Scientist: The target is an AlpA family phage regulatory protein from Pseudomonadota: MQTAPQSSEQSNSPPIPIKALRIKDVLEKTGLSRTHTYRLIERGDHPKPIQLSERVFLWDEADIDEWLIAKFKEAR

The starting nanobody, numbered sequentially, is: EVQLVESGGGLVQAGGSLRLSCAASGSISRYDFMGWYRQAPGKQRVVVASIHVFRAGWYSNSVKGRFTISRDNAKNTVYLQMNSLKPEDTAVYYCWLQDLGDDEYWGQGTQVTVSS

Colleague: All structures and binding changes here are predictions, not laboratory measurements.

Scientist: What does Leu100Phe do in the nanobody's CDR3?

Colleague: The modelled interaction is about unchanged, so leucine stays. Leucine lies against the target's Ile23, Lys24 and Arg34. The larger ring keeps Ile23 and Arg34 but loses Lys24, so its bulk brings no evident gain.

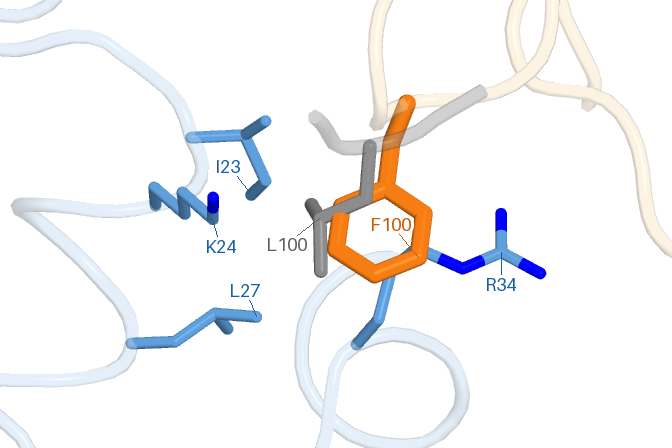
Leu100Phe near the target's Ile23, Lys24 and Arg34, with the old side chain gray, the new one orange and target residues blue. In every panel, a dashed line is a polar contact in that particular model; the discussion ignores those that don't recur across predictions.

Scientist: How about His52Lys with Phe54Trp, in CDR2?

Colleague: That ranks worse and is dropped. His52 hydrogen-bonds to the target's Tyr38, while Phe54 meets its Tyr38, Ile41, Pro49 and Phe57. A charge and a bigger ring may suit this largely hydrophobic patch poorly, but there is no reliable structure to check.

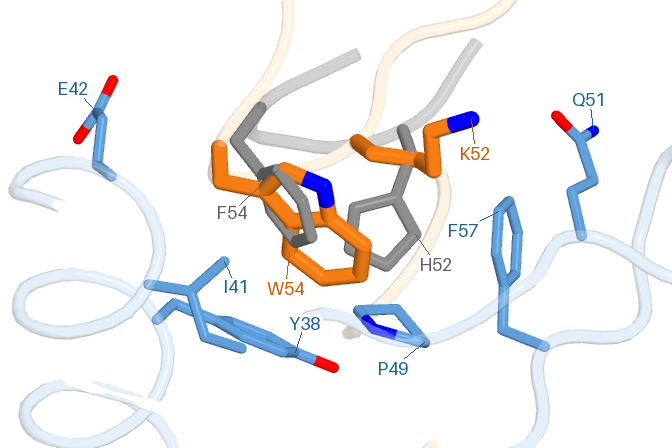
His52Lys and Phe54Trp near the target's Tyr38, Ile41 and Phe57.

Scientist: And Phe54Leu alone?

Colleague: The modelled interaction gets much stronger, making this the running best. Leucine keeps the target's Tyr38, Ile41 and Phe57 and trades Pro49 for Glu42. The nanobody's His52 loses its hydrogen bond to Tyr38, yet the design improves, perhaps because a smaller, flexible hydrophobic side chain fits better between the target's helix and strand.

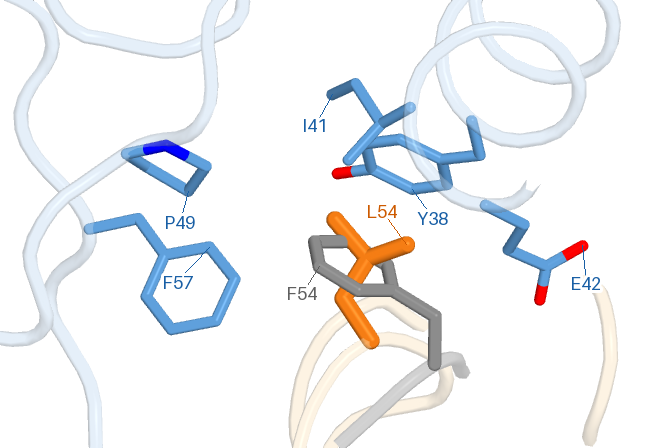
Phe54Leu among the target's Tyr38, Ile41, Glu42, Pro49 and Phe57.

Scientist: What if Val53Ile, Trp58Leu and Gln98Asp are added?

Colleague: The combination is computed to be strongly unfavorable and is discarded. In the running best, Val53 touches the target's Tyr38, Trp58 covers its Gln51, Ser53 and Glu54, and Gln98 hydrogen-bonds to its Arg55 backbone. The variant's placement is uncertain, and no single change can be blamed.

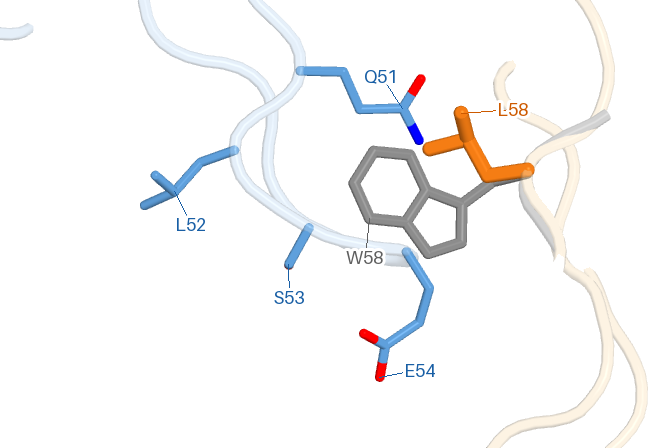
Trp58Leu, overlaid on the earlier pose, beside the target's Gln51, Ser53 and Glu54.

Scientist: What about Gln98Lys by itself?

Colleague: It ranks far worse, so glutamine stays. The neutral amide lies against the target's Arg55, with its Arg22 nearby. Lysine would bring positive charge toward those arginines, though repulsion is only an inference without a dependable pose.

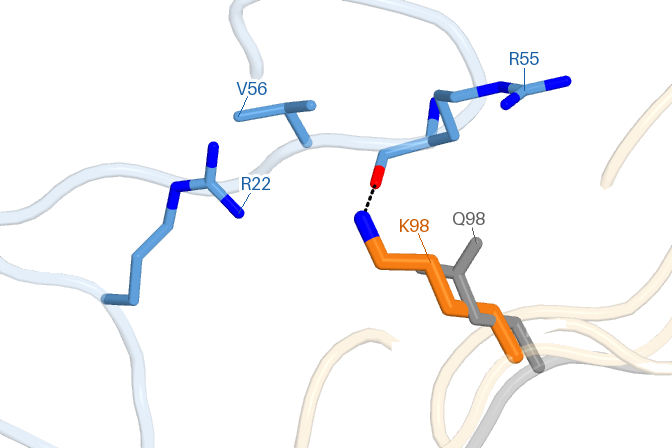
Gln98Lys near the target's Arg22, Arg55 and Val56.

Scientist: Suppose Gln98Lys comes with Leu100Phe?

Colleague: The modelled interaction gets weaker, and neither is kept. Lys98 retains the hydrogen bond to the target's Arg55 backbone but sits close to its Arg22, which supports the repulsion idea. Phe100 touches only the target's Arg34, giving up Ile23 and Lys24.

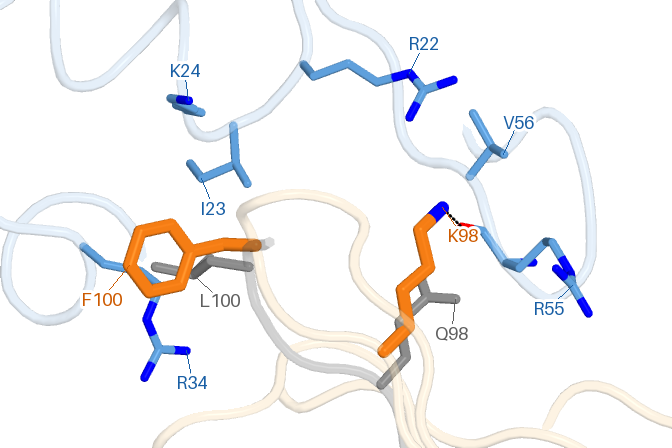
Gln98Lys and Leu100Phe near the target's Arg22, Arg34 and Arg55.

Scientist: How does Leu54Val with Asp102Lys fare?

Colleague: Far worse in the ranking, so both are dropped. Valine shortens the side chain reaching the target's hydrophobic patch, and lysine reverses the charge that pairs with its Arg22. Either could hurt, and the model offers no trustworthy arrangement.

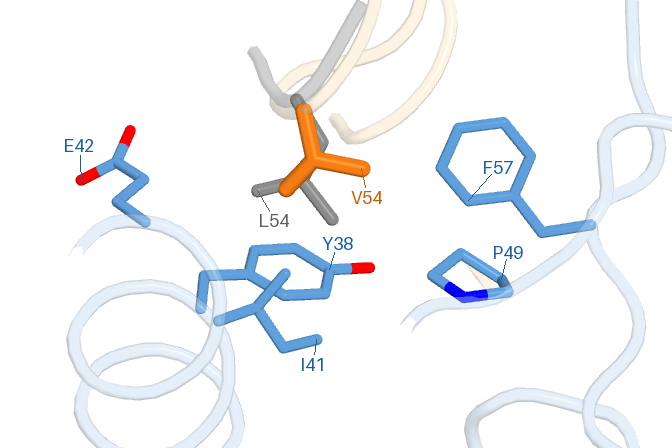
Leu54Val, overlaid on the earlier pose, near the target's Tyr38, Ile41 and Phe57.

Scientist: And His52Ser with Leu100Phe?

Colleague: This pair is computed to be favorable and becomes the running best. Serine keeps histidine's contact with the target's Phe57 but leaves Tyr38, while Phe100 holds all of leucine's partners. The nanobody's Leu54 gains the target's Pro49 and its Phe33 gains the target's Gln51, although its own Arg55 lets go of Pro49 and Phe57. A smaller residue at 52 may let CDR2 settle, but serine is never tested alone.

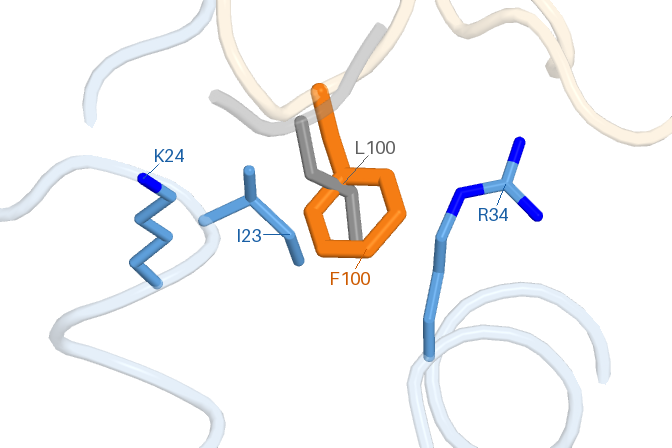
Leu100Phe against the target's Ile23, Lys24 and Arg34.

Scientist: What does Ala56Asn do in CDR2?

Colleague: It ranks about level and is not adopted. Alanine grazes the target's Gln51, and asparagine only brushes Gln51 and Phe57, so the position seems peripheral.

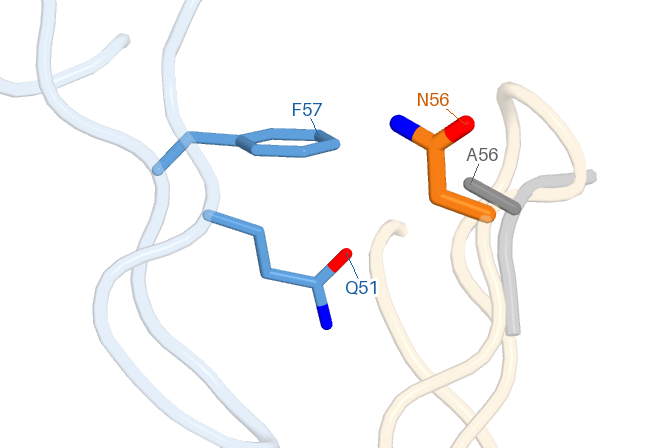
Ala56Asn beside the target's Gln51 and Phe57.

Scientist: And Glu104Pro, in CDR3?

Colleague: The modelled interaction gets much weaker, so glutamate remains. It forms a salt bridge with the target's Arg55, which uncharged proline hardly reaches. Proline may also constrain the loop's backbone.

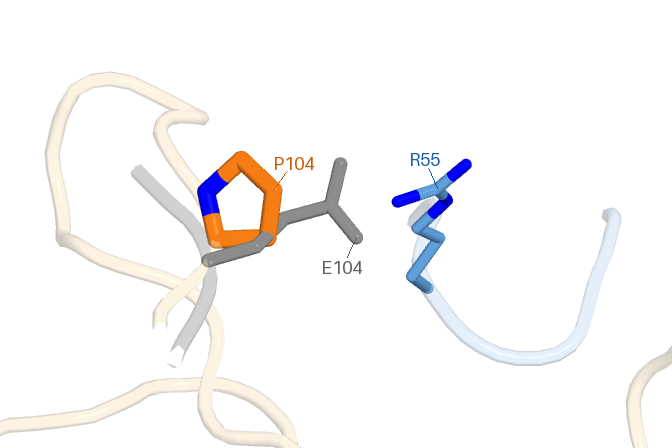
Glu104Pro beside the target's Arg55.

Scientist: What happens with Asp32Ser in CDR1?

Colleague: It is computed to be highly unfavorable, and aspartate stays. Asp32 forms a salt bridge with the target's Arg34 and a hydrogen bond with its Tyr38, and serine makes neither. The backbone bonds from the nanobody's Ser29 and Arg30 to Arg34 also go, as does its Asp102 salt bridge to the target's Arg22. The acid appears to anchor this region.

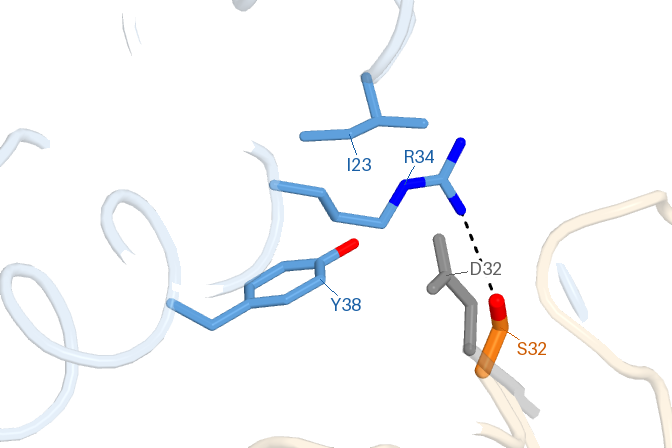
Asp32Ser near the target's Arg34 and Tyr38.

Scientist: How about Ile28Phe with Val53Ile?

Colleague: The ranking holds roughly steady, and neither is retained. Position 28 has no lasting target contact either way, and Ile53 meets the target's Tyr38 as valine does. CDR1 loses its backbone bonds to the target's Arg34 while the nanobody's Phe100 gains one, so the rearrangements may offset each other.

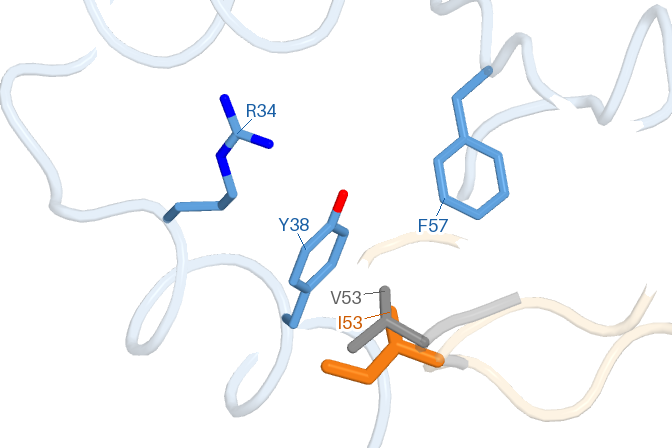
Val53Ile near the target's Arg34, Tyr38 and Phe57.

Scientist: What about Tyr31Ile, Asp32Glu and Ala56Asn together?

Colleague: The modelled interaction gets stronger, and all three enter the running best. Glu32 preserves the salt bridge to the target's Arg34 and the hydrogen bond to its Tyr38, and its longer chain also rests against Arg34. Ile31 loses tyrosine's faint touch on Arg34, and Asn56 stays marginal. The nanobody's Phe100 gains a backbone bond to Arg34 and contacts with the target's Thr35 and Tyr38, while Ser29 and Arg30 lose their backbone bonds. Ala56Asn alone is neutral, which points toward CDR1 without separating its two changes.

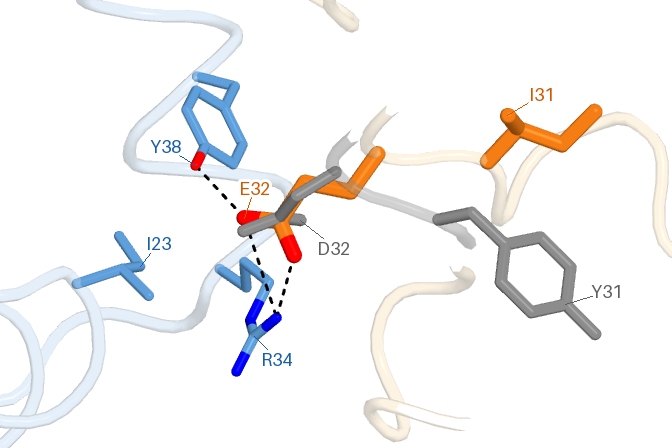
Tyr31Ile and Asp32Glu near the target's Ile23, Arg34 and Tyr38.

Scientist: And Asn56Leu, Trp58Leu and Gln98Ser?

Colleague: They rank much worse and are set aside. Leu56 only skims the target, Leu58 loses tryptophan's contact with the target's Glu54, and Ser98 gives up an already faint contact with its Arg55. Losing the broad ring is a plausible cause, though not an isolated one.

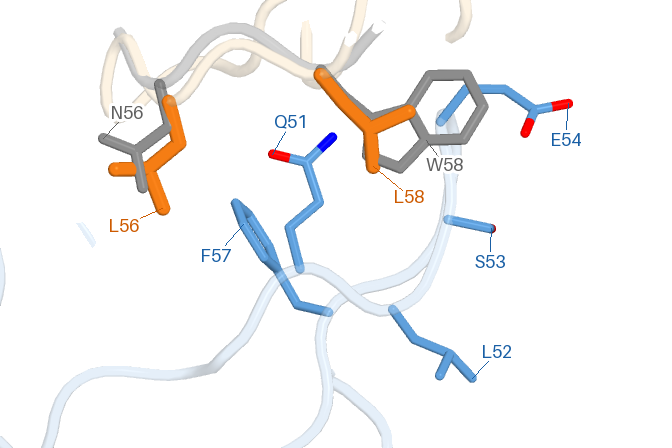
Asn56Leu and Trp58Leu near the target's Gln51, Ser53, Glu54 and Phe57.

Scientist: Does Val53Ile matter on its own?

Colleague: It is computed to be about neutral, so valine stays. Both branched side chains lean on the target's Tyr38, and the extra carbon finds no new partner.

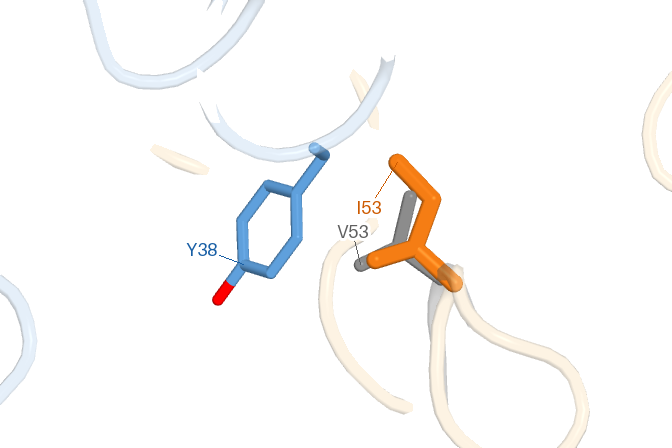
Val53Ile against the target's Tyr38.

Scientist: What about Arg55Gly, Trp58Leu and Glu104Asp?

Colleague: The modelled interaction weakens sharply, and the running best stands. The nanobody's position 55 has no stable target contact before or after, and Asp104 keeps the salt bridge to the target's Arg55. Leu58 again loses the target's Glu54. Every design containing Trp58Leu ranks far worse, which casts suspicion on it, although glycine could also loosen CDR2.

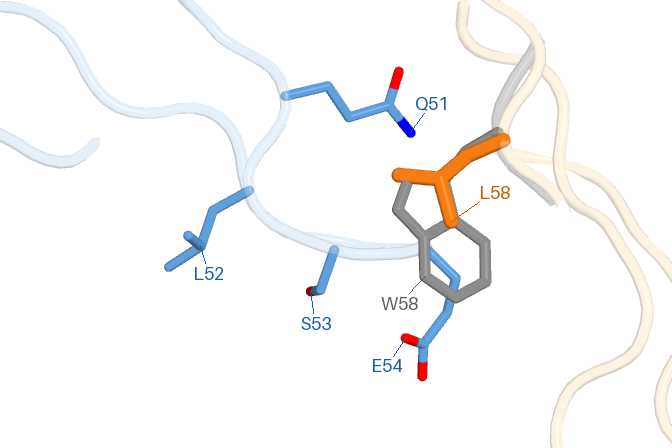
Trp58Leu beside the target's Gln51, Ser53 and Glu54.

Scientist: How do Leu54Ala and Trp96Ala fare?

Colleague: They are computed to be very unfavorable, and neither is kept. Leu54 contacts the target's Tyr38, Ile41, Pro49 and Phe57, while Trp96 in CDR3 lies against its Glu54 and Arg55. Alanines would strip packing from both sites, but no convincing pose emerges to confirm that.

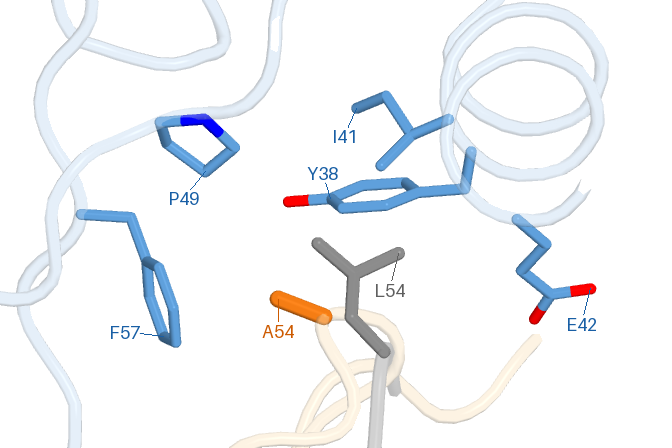
Leu54Ala near the target's Tyr38, Ile41, Pro49 and Phe57.

Scientist: And Asp102Tyr?

Colleague: That ranks worse, so aspartate stays. In the running best it forms salt bridges with the target's Lys24 and Arg34. Tyrosine offers only a hydrogen bond to Arg34, probably a poor substitute for negative charge at this basic site.

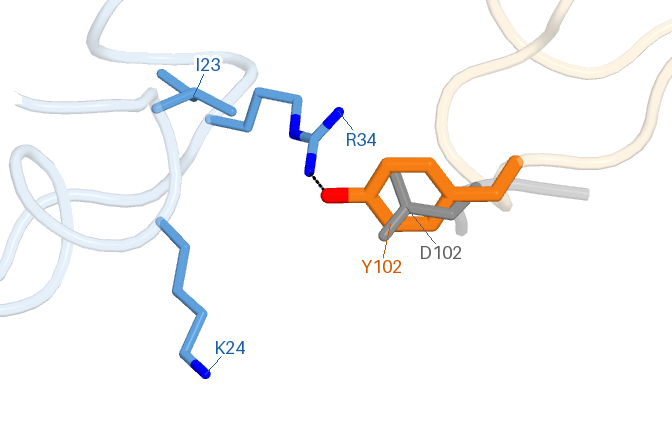
Asp102Tyr near the target's Lys24 and Arg34.

Scientist: What does Gln98His do?

Colleague: The modelled interaction hardly moves, and glutamine is kept. It now just grazes the target's Arg55, and histidine just grazes its Arg34, so neither seems to contribute much.

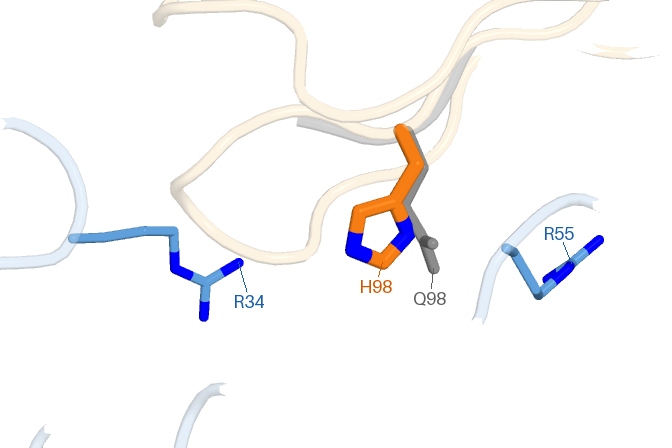
Gln98His near the target's Arg34 and Arg55.

Scientist: Which design is best overall?

Colleague: The one carrying Tyr31Ile, Asp32Glu, His52Ser, Phe54Leu, Ala56Asn and Leu100Phe. It ranks far better than the start, with a confidently predicted interface: EVQLVESGGGLVQAGGSLRLSCAASGSISRIEFMGWYRQAPGKQRVVVASISVLRNGWYSNSVKGRFTISRDNAKNTVYLQMNSLKPEDTAVYYCWLQDFGDDEYWGQGTQVTVSS

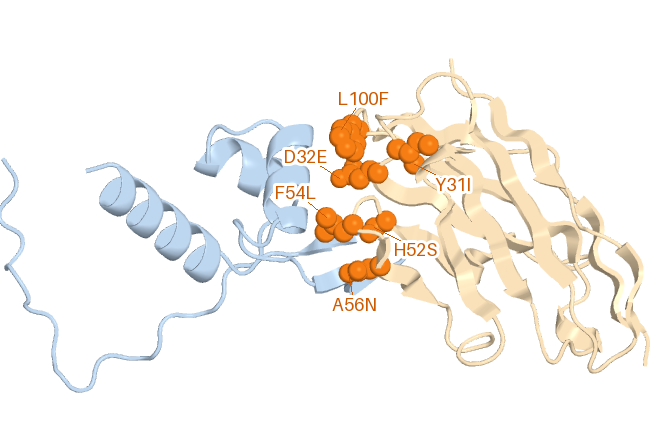
The final complex, with the target pale blue, the nanobody pale orange and the changed side chains as orange spheres.

Scientist: So what does this target want from a binder?

Colleague: The predictions favor acids facing its basic residues: the nanobody's Glu32 against the target's Arg34, Asp102 against Lys24 and Arg34, and Glu104 against Arg55. For the target's patch of Tyr38, Ile41, Pro49 and Phe57, they favor a medium hydrophobic residue at 54, with leucine the best tried, alongside a small Ser52 and valine or isoleucine at 53. The nanobody's Phe100 lies along the helix bearing Arg34 and Tyr38.

Around the target's Glu54 and Arg55 loop, the best design keeps the aromatic Phe33, Trp58 and Trp96, with hydrogen bonds from Tyr37 and Ser50. The predictions argue against removing the acids or placing lysine at 98 and, less certainly because those changes come in combinations, against shrinking Leu54 or either tryptophan.